Mutating a minibinder against a Thermoprotei cupin protein

The starting design was an 87-residue minibinder set against a cupin type-2 domain-containing protein from Thermoprotei. Every structure and effect on binding described here came from a prediction model, so each is a presumably sensible guess rather than a measurement.

Target sequence, possibly one domain of the protein: MVKYFRIREVSLEKRENYLRKIFLETTINNFPIAFLKVIIPKGVTAKKHYHEKHAEVFVFLNGLGVVIVESNGKKEKFIVKKGDFMLINPKEKHTVRAVSKDLELLVIKIPYIPKDKTIVCS

Starting binder sequence: QPIREVLKGDEEDSPKSDMAFALAAAARNQGIKIKDISKETLQRFVKQIKNGDSSEELFGKIAKYRITRADRKEAEALADLLGIDLN

Predicted starting complex, target first:
Amino acid sequence: MVKYFRIREVSLEKRENYLRKIFLETTINNFPIAFLKVIIPKGVTAKKHYHEKHAEVFVFLNGLGVVIVESNGKKEKFIVKKGDFMLINPKEKHTVRAVSKDLELLVIKIPYIPKDKTIVCS
Amino acid sequence: QPIREVLKGDEEDSPKSDMAFALAAAARNQGIKIKDISKETLQRFVKQIKNGDSSEELFGKIAKYRITRADRKEAEALADLLGIDLN
């Protein structure tokens, strides 16, 4: 059965200091995938974290943001804006910050593994 | 192609440094040296960025840039000199 969503109309729930909603959780050929709408409020930083097993795809829908990725001793900062795509591999530490207004993105978790998130504390 | 900056591993980040990074990227993408930016042009860039303007006109012409830390710090210093708030 085809799945259809108007992402604009997806209602969000607060998680920590940003907003998100898993609006589709599905299995394709035994492979679990989740699709999320995420809004990071202006000036807010989603905490540095990584995922042990899953990759994340970010598709930026609105706003201007900065993503910092740490992997293999290298730390890079990226400007992200509407239309941009990022694939974050497993174990890559990343931080997402909304710069000037709310940063809106679609997130795809591949595979979707509940609670596969490790916060990188101070 | 990403607009990116390589950071030192212990380098702290801030909203101000993000704005300076975006300013350096906008100047570089439009072929303007940071030292040559007029106050009026810098104010226009800041206003556009603060309004969330990420149009091809501002960032999208050429995306194969690495912004150096020196470029970012120069943009930061220029904004401070001109009294332009990056926060």
């Amino acid at each position: 059965m085809v799945k259809y969503f108007r992402i604009r109309e997806v209602s969000l729930e607060k998680r920590e200091n940003y907003l998100r909603k898993i609006f589709l959780e599905t299995t394709i050929n035994n492979f679990p995938i989740a699709f999320l709408k995420v809004i990071i409020p202006k000036g807010v930083t989603a905490k540095k974290h990584y995922h042990e097993k899953h990759a994340e795809v970010f598709v930026f829908l609105n706003g201007l943001g900065v993503v910092i990725v740490e992997s293999n001793g290298k730390k890079e900062k990226f400007i992200v804006k509407k239309g941009d795509f990022m694939l974050i591999n497993p174990k890559e530490k990343h931080t997402v910050r909304a710069v000037s207004k709310d940063l809106e993105l679609l997130v795809i978790k591949i595979p979707y593994i509940p609670k596969d998130k490790t916060i990188v504390c101070s | 192609q990403p607009i990116r900056e390589v950071l030192k591993g212990d380098e702290e980040d801030s909203p101000k440094s993000d704005m300076a990074f975006a300013l350096a990227a906008a100047a570089r993408n439009q072929g303007i040296k940071i030292k040559d930016i007029s106050k009026e042009t810098l104010q226009r860039f800041v206003k556009q960025i603060k309004n969330g303007d990420s149009s091809e006109e501002l960032f999208g012409k050429i995306a194969k840039y690495r912004i150096t830390r020196a470029d970012r710090k120069e943009a930061e210093a220029l904004a401070d000199l001109l009294g332009i708030d990056l926060n």

The binder's first strand lay alongside a target strand, with binder I3, E5 and the following loop residue L7 making backbone hydrogen bonds to target I79, K77 and K75, respectively. Binder D13, in that loop, and D18, in the first helix, formed salt bridges with target K77 and R97. Further along the helix, F21 rested on target K77, F78 and I79. This design was the initial running best, and each mutant was made from the running best and compared with it.

The first mutant, I3E with S17A, was predicted to weaken binding. Binder I3 had lain against target I79, and S17, in the first helix, had hydrogen-bonded to target K77. The mutant could not be placed reliably, but a charge beside a nonpolar side chain and the loss of a hydroxyl were both plausible costs.

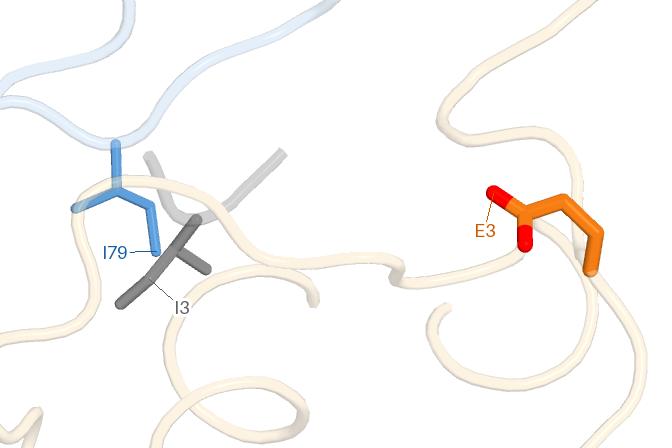
I3E near target I79, overlaid on the earlier pose, with the old side chain gray, the new one orange and target residues blue. Only one of the repeated predictions is pictured each time, with dashes for its possible hydrogen bonds; a bond that most other predictions lack is treated as absent in the text.

Combining R4E, E5Y and S14T was also predicted to weaken binding, and left the pose uncertain. Binder R4 had paired with target E76 and leaned on F78, though it sat near the like charge of K74. Glutamate there may have turned a salt bridge into a repulsion. Binder E5 had bonded through its backbone and loop residue S14 had only grazed target R97, so their roles were less clear.

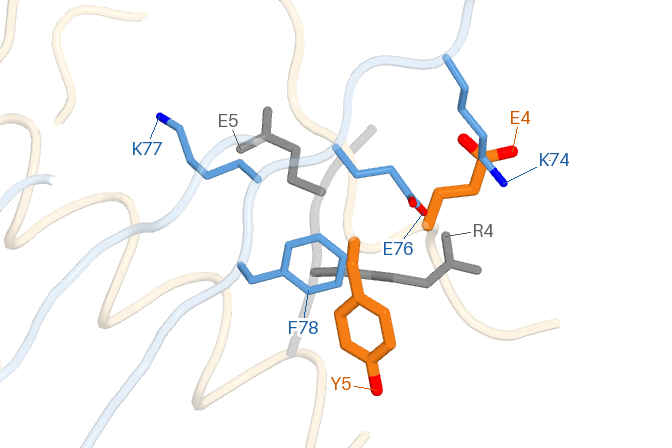
E5Y and R4E, overlaid on the earlier pose, with target K74, E76, K77 and F78.

For P2K, F21Y and F59L, the prediction was again weaker binding. Binder P2 and F21 had both touched target F78, while F59, in the third helix, had met target K81. No dependable pose emerged. Each mutation made a nonpolar side chain more polar or smaller, which may have loosened the packing.

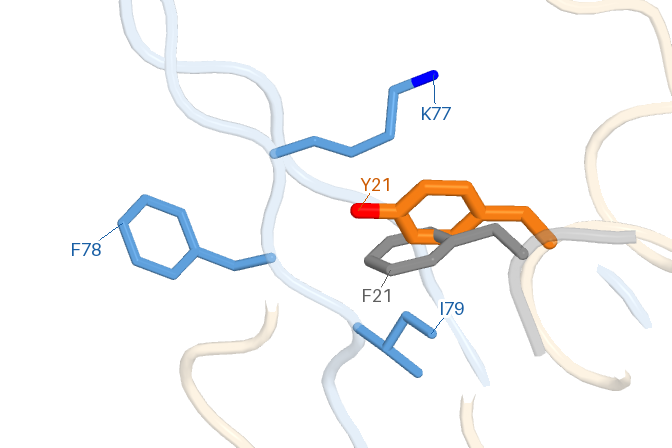
F21Y beside target K77, F78 and I79.

D18E, F21Y and A25S, all in the first helix, were predicted to weaken binding, with no clear placement. Binder D18 had sat against target V66 while bridging K77 and R97, and A25 had only brushed target I79. Glutamate kept the charge, but its extra carbon may have misplaced it. F21Y had now appeared in two weaker mutants, though never alone.

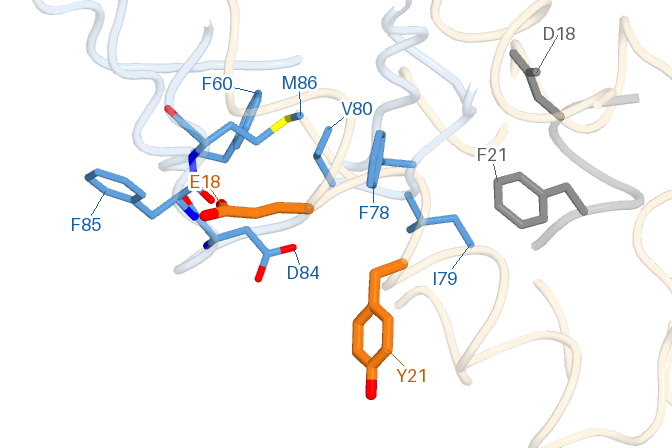
D18E and F21Y, overlaid on the earlier pose, with target residues including F60, F78, I79 and F85.

E5M with D13H was predicted to strengthen binding greatly. Binder M5 kept the backbone bond to target K77 and added side-chain packing against it, which lysine's long hydrocarbon stem allows. H13 gave up the aspartate's salt bridges but nestled among target T45, V66, V67, I68 and R97 and hydrogen-bonded to T95. Nearby, binder L7 gained contact with target I68 and E76, and binder E12 paired with target K75, although binder D18 lost its packing on target R97. Broader packing probably outweighed the lost charge pairs, but neither mutation could be credited alone. This became the running best.

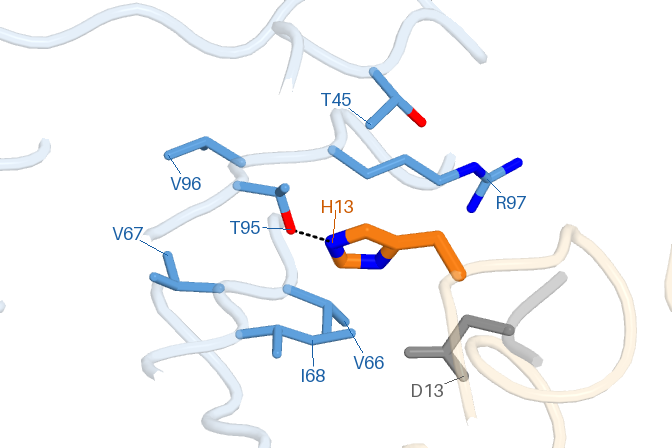
D13H among target T45, V66, V67, I68, T95, V96 and R97.

The mutant carrying L7G, S17E and S54W was predicted to weaken binding sharply, and its position was unresolved. Binder L7 had spread across target I68, K75, E76 and K77, so glycine probably removed useful packing and loosened the backbone. Binder S17 by then hardly reached target K77, and loop residue S54 had lain against target K81, where tryptophan may have been too bulky.

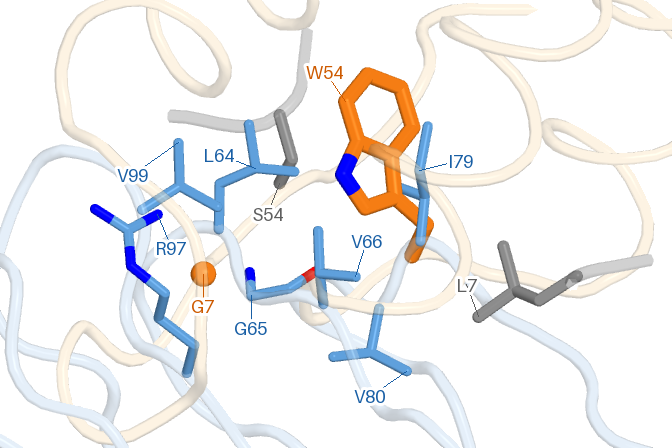
L7G and S54W, overlaid on the earlier pose, with target residues including L64, V66, I79 and V99.

H13T, A22I and L23I together were predicted to strengthen binding. In the first helix, A22 had scarcely reached target I79, whereas I22 covered the nonpolar patch of target L64, I79 and V99. Binder F59 also gained contact with target I79, while binder I23 made no lasting contact. Of the histidine's partners, T13 kept only target R97. Filling the patch seemed the likeliest source of the gain, and all three mutations passed into the running best.

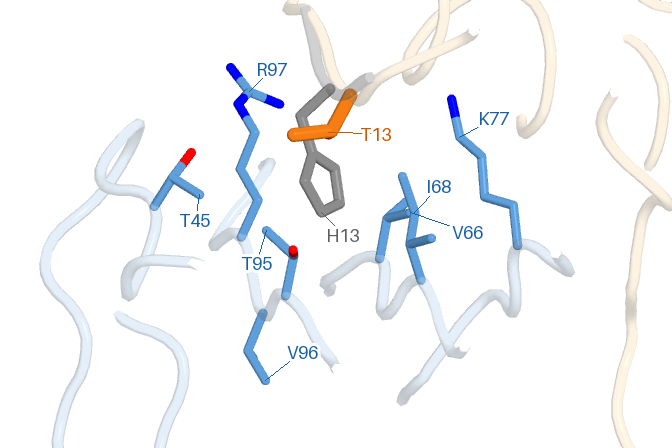
H13T with target residues including T45, V66, I68, T95 and R97.

Much weaker binding was predicted for P2A with S17N. Binder N17 hydrogen-bonded to target K77, as serine did in the running best, but A2 lost proline's contact with target F78. The backbone of binder E11 also let go of target K75. Proline fits well against aromatic rings and stiffens the chain, so its removal may have unsettled the start of the strand.

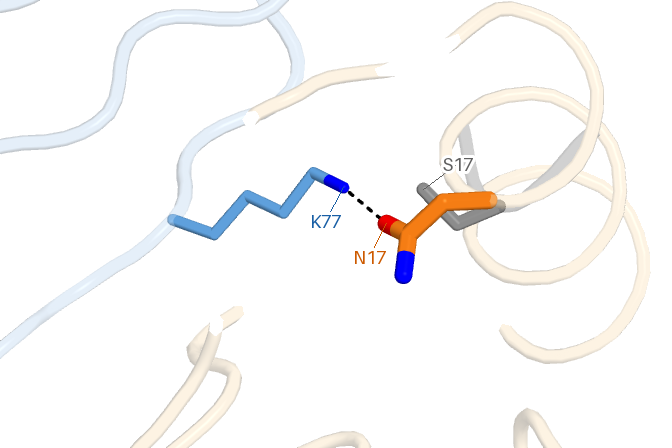
S17N beside target K77.

R28K, T41E and R66F were predicted to weaken binding severely, leaving no trustworthy pose. These positions, in the binder's first helix, second helix and second strand, had made no stable contact with the target. The contacts therefore did not explain the result.

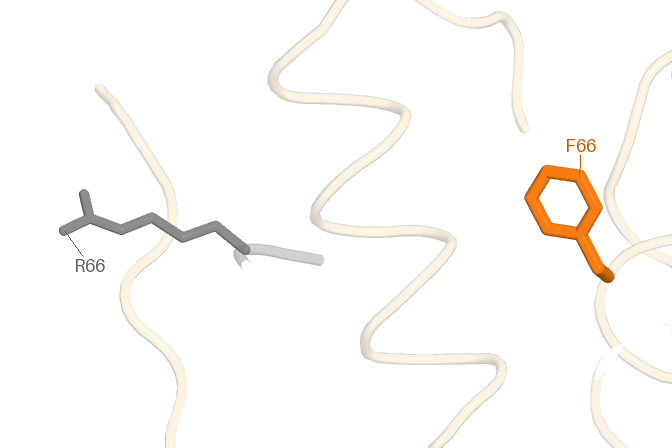
R66F, overlaid on the earlier pose, with no target residue close enough to draw.

With V6D, L7D and D18F, predicted binding fell steeply and the binder had no settled position. Strand residue V6 had only skimmed target K75 and E76. More tellingly, L7D put a charge where leucine had met target I68, and D18F removed the carboxylate paired with target K77 and R97. Both sites probably received the opposite of the chemistry that suited them.

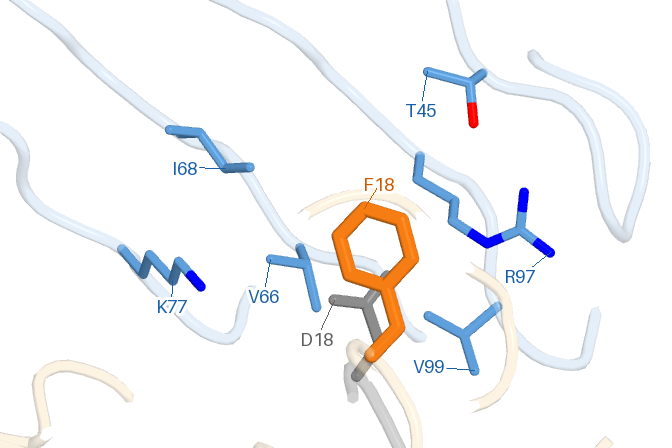
D18F with target T45, V66, I68, K77, R97 and V99.

R28K with I84V was predicted to weaken binding greatly, again without a reliable pose. Both mutations were conservative, and neither binder R28 nor I84, in a loop near the chain's end, had steadily touched the target. An effect on the binder's own fold was possible, but the contacts gave no explanation.

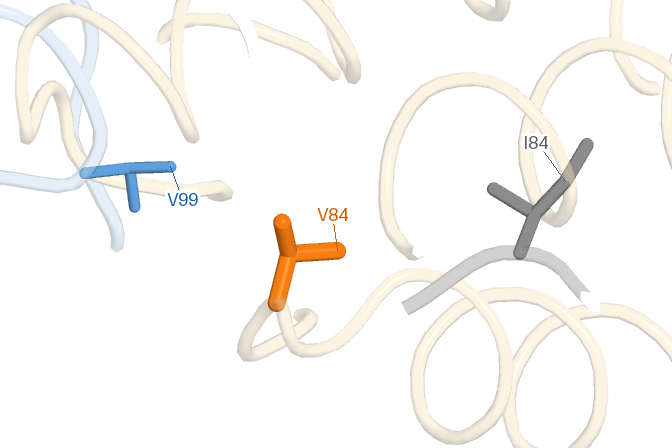
I84V, overlaid on the earlier pose, with target V99.

The combination of R4Y, M5E and E12K was predicted to weaken binding substantially. Binder position 4 lost target E76 and F78, and position 5 lost target K77. Binder E12 had paired with target K48 and K75, which a lysine would be expected to repel. The binder shifted, and its P2 and I3 lost their contacts too. Since E5 had supported strand pairing in the starting design, that reversion alone seemed unlikely to explain the shift.

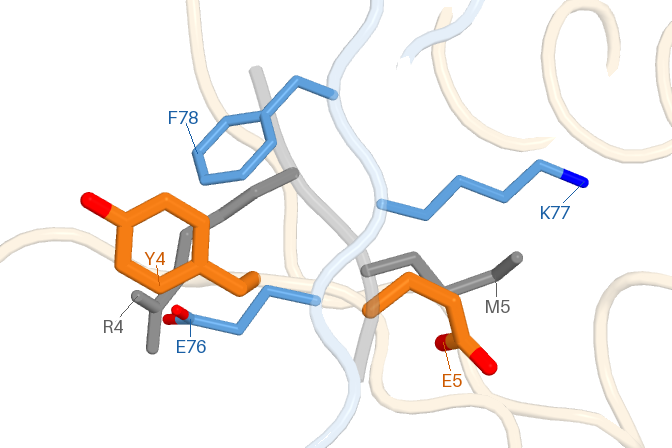
R4Y and M5E with target E76, K77 and F78.

I3A, K50L and G52Y gave far weaker predicted binding and an uncertain placement. Alanine shortened the side chain that had rested on target I79. Binder K50, in the second helix, and G52, in the next loop, had only grazed target S100. Lost strand packing was one possible cause, and strain in a loop deprived of glycine was another.

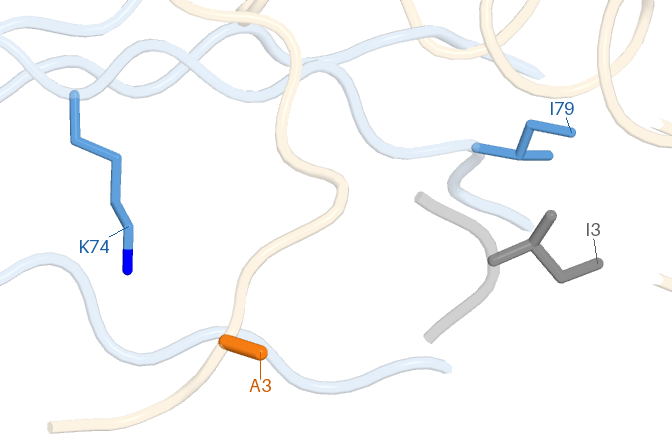
I3A, overlaid on the earlier pose, with target K74 and I79.

E12W with G52F was likewise predicted to weaken binding by a wide margin, and could not be positioned with confidence. Tryptophan had no charge to replace the salt bridges from binder E12 to target K48 and K75. The loop glycine had again become aromatic, so either mutation might have been responsible.

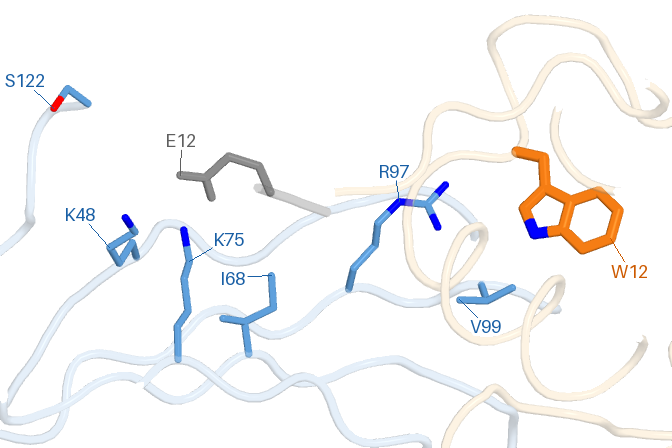
E12W, overlaid on the earlier pose, with target residues including K48, I68, K75 and R97.

D10K, T13D and I22M were predicted to weaken binding considerably. Binder D13 regained its packing on target I68 and its salt bridges to K77 and R97, and binder M22 covered the same patch as isoleucine. In the loop, K10 lost the aspartate's faint touch on target K75. Elsewhere, binder L7, E11 and P15 lost contacts with target I68, K75 and R97, respectively. The restored salt bridges may have come at the expense of the surrounding loop's fit, though the more flexible methionine could also have contributed.

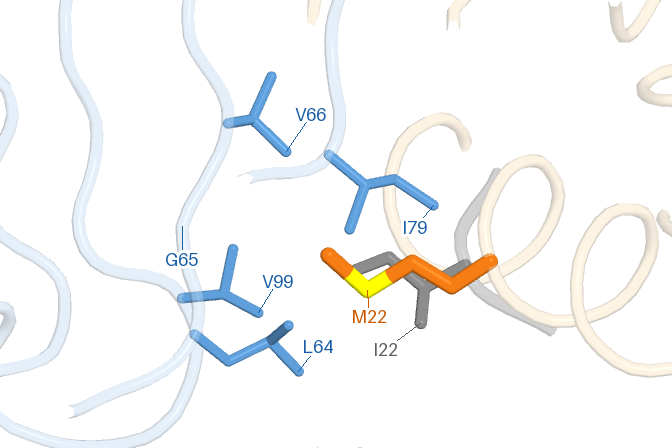
I22M against target L64, G65, V66, I79 and V99.

A large loss of binding was predicted for R4Y, L7G and E11D. The binder moved, with Y4 leaving target E76 and F78 and merely brushing I119. Binder G7 and D11 held no stable contacts, and P2 and I3 came away as well. Removing both the arginine and the leucine probably left the strand pairing with too little support.

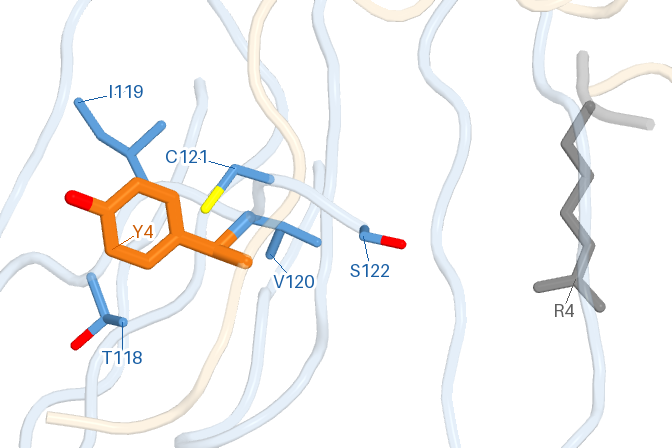
R4Y, with the old binder overlaid on the new pose, near target T118 through S122.

D10K, I34P and N51S were predicted to strengthen binding, and this mutant became the running best. As before, binder position 10 only grazed target K75, position 51 in the second helix only grazed target K101, and loop position 34 had no steady partner. These contacts did not explain the gain, although proline may have stiffened its loop. D10K had also been part of a much weaker mutant, a reminder that a group's outcome need not apply to each member.

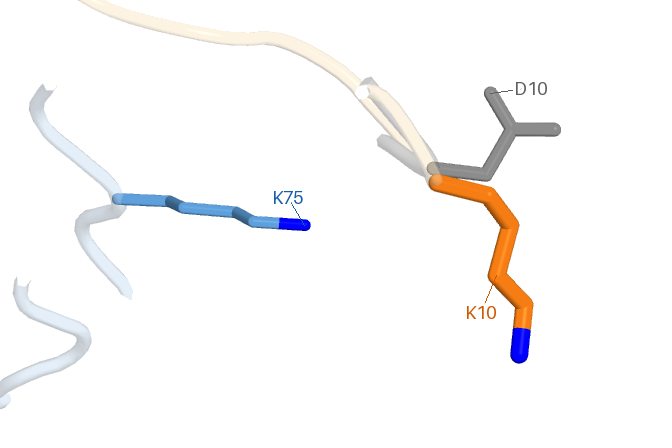
D10K near target K75.

L7F, E11D and D18I were predicted to weaken binding drastically, with no dependable pose. Isoleucine at binder position 18 might have suited target V66, but could not pair with K77 and R97. Phenylalanine may have fitted poorly where leucine had met target I68, K75 and K77. Binder E11 had bonded to target K75 through its backbone, so the effect of shortening it was harder to judge.

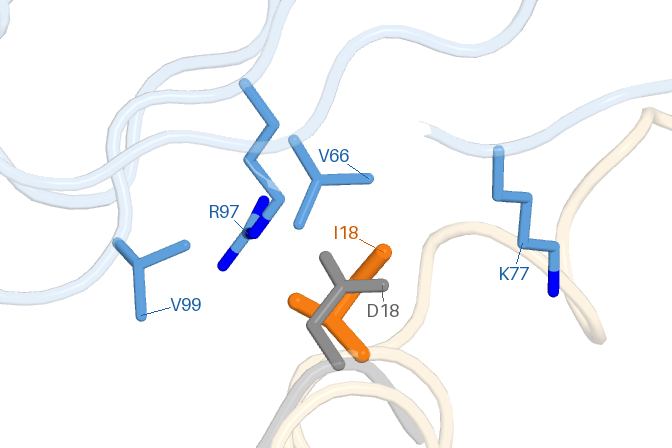
D18I with target V66, K77, R97 and V99.

The best design overall carried E5M, D10K, D13T, A22I, L23I, I34P and N51S. It had a confidently modelled interface and was predicted to bind far more strongly than the starting design.

Final binder sequence: QPIRMVLKGKEETSPKSDMAFIIAAAARNQGIKPKDISKETLQRFVKQIKSGDSSEELFGKIAKYRITRADRKEAEALADLLGIDLN

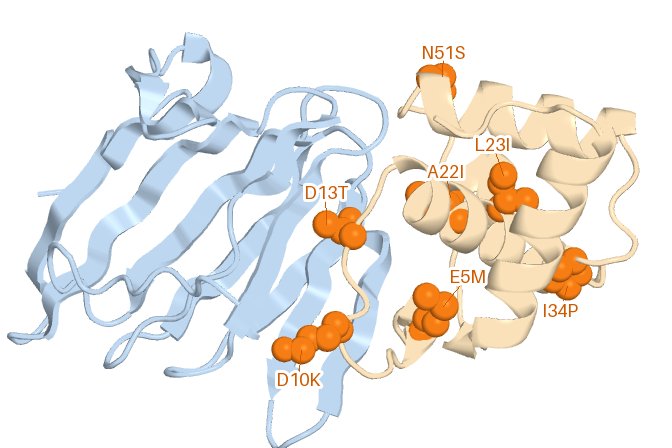
The final complex, with the target pale blue, the binder pale orange and side chains that differ from the start as orange spheres.

Against this target, the predictions favored a binder strand paired with target K75 through I79 and supported by its side chains. On the binder, that meant proline at 2 against target F78, isoleucine at 3 against I79, arginine at 4 for E76, and leucine at 7 over I68, K75 and K77. Methionine at 5 arrived with a large predicted gain, though only its backbone bond persisted in the final design.

Beside the strand, the predictions favored nonpolar binder residues, with F21 over target K77 to I79 and I22 on target L64, I79 and V99. They favored acids at binder E12, facing target K48 and K75, and at binder D18, facing target K77 and R97. At binder position 13, designs with histidine or threonine fared better than those with aspartate, despite its salt bridges.

The predictions argued against shrinking or charging binder I3 and L7, and against replacing P2, R4, E12, D18, F21 or the loop glycine G52. Even conservative mutations at positions without steady target contact accompanied a large predicted loss. Because every mutant combined several mutations, each of these preferences remained an inference.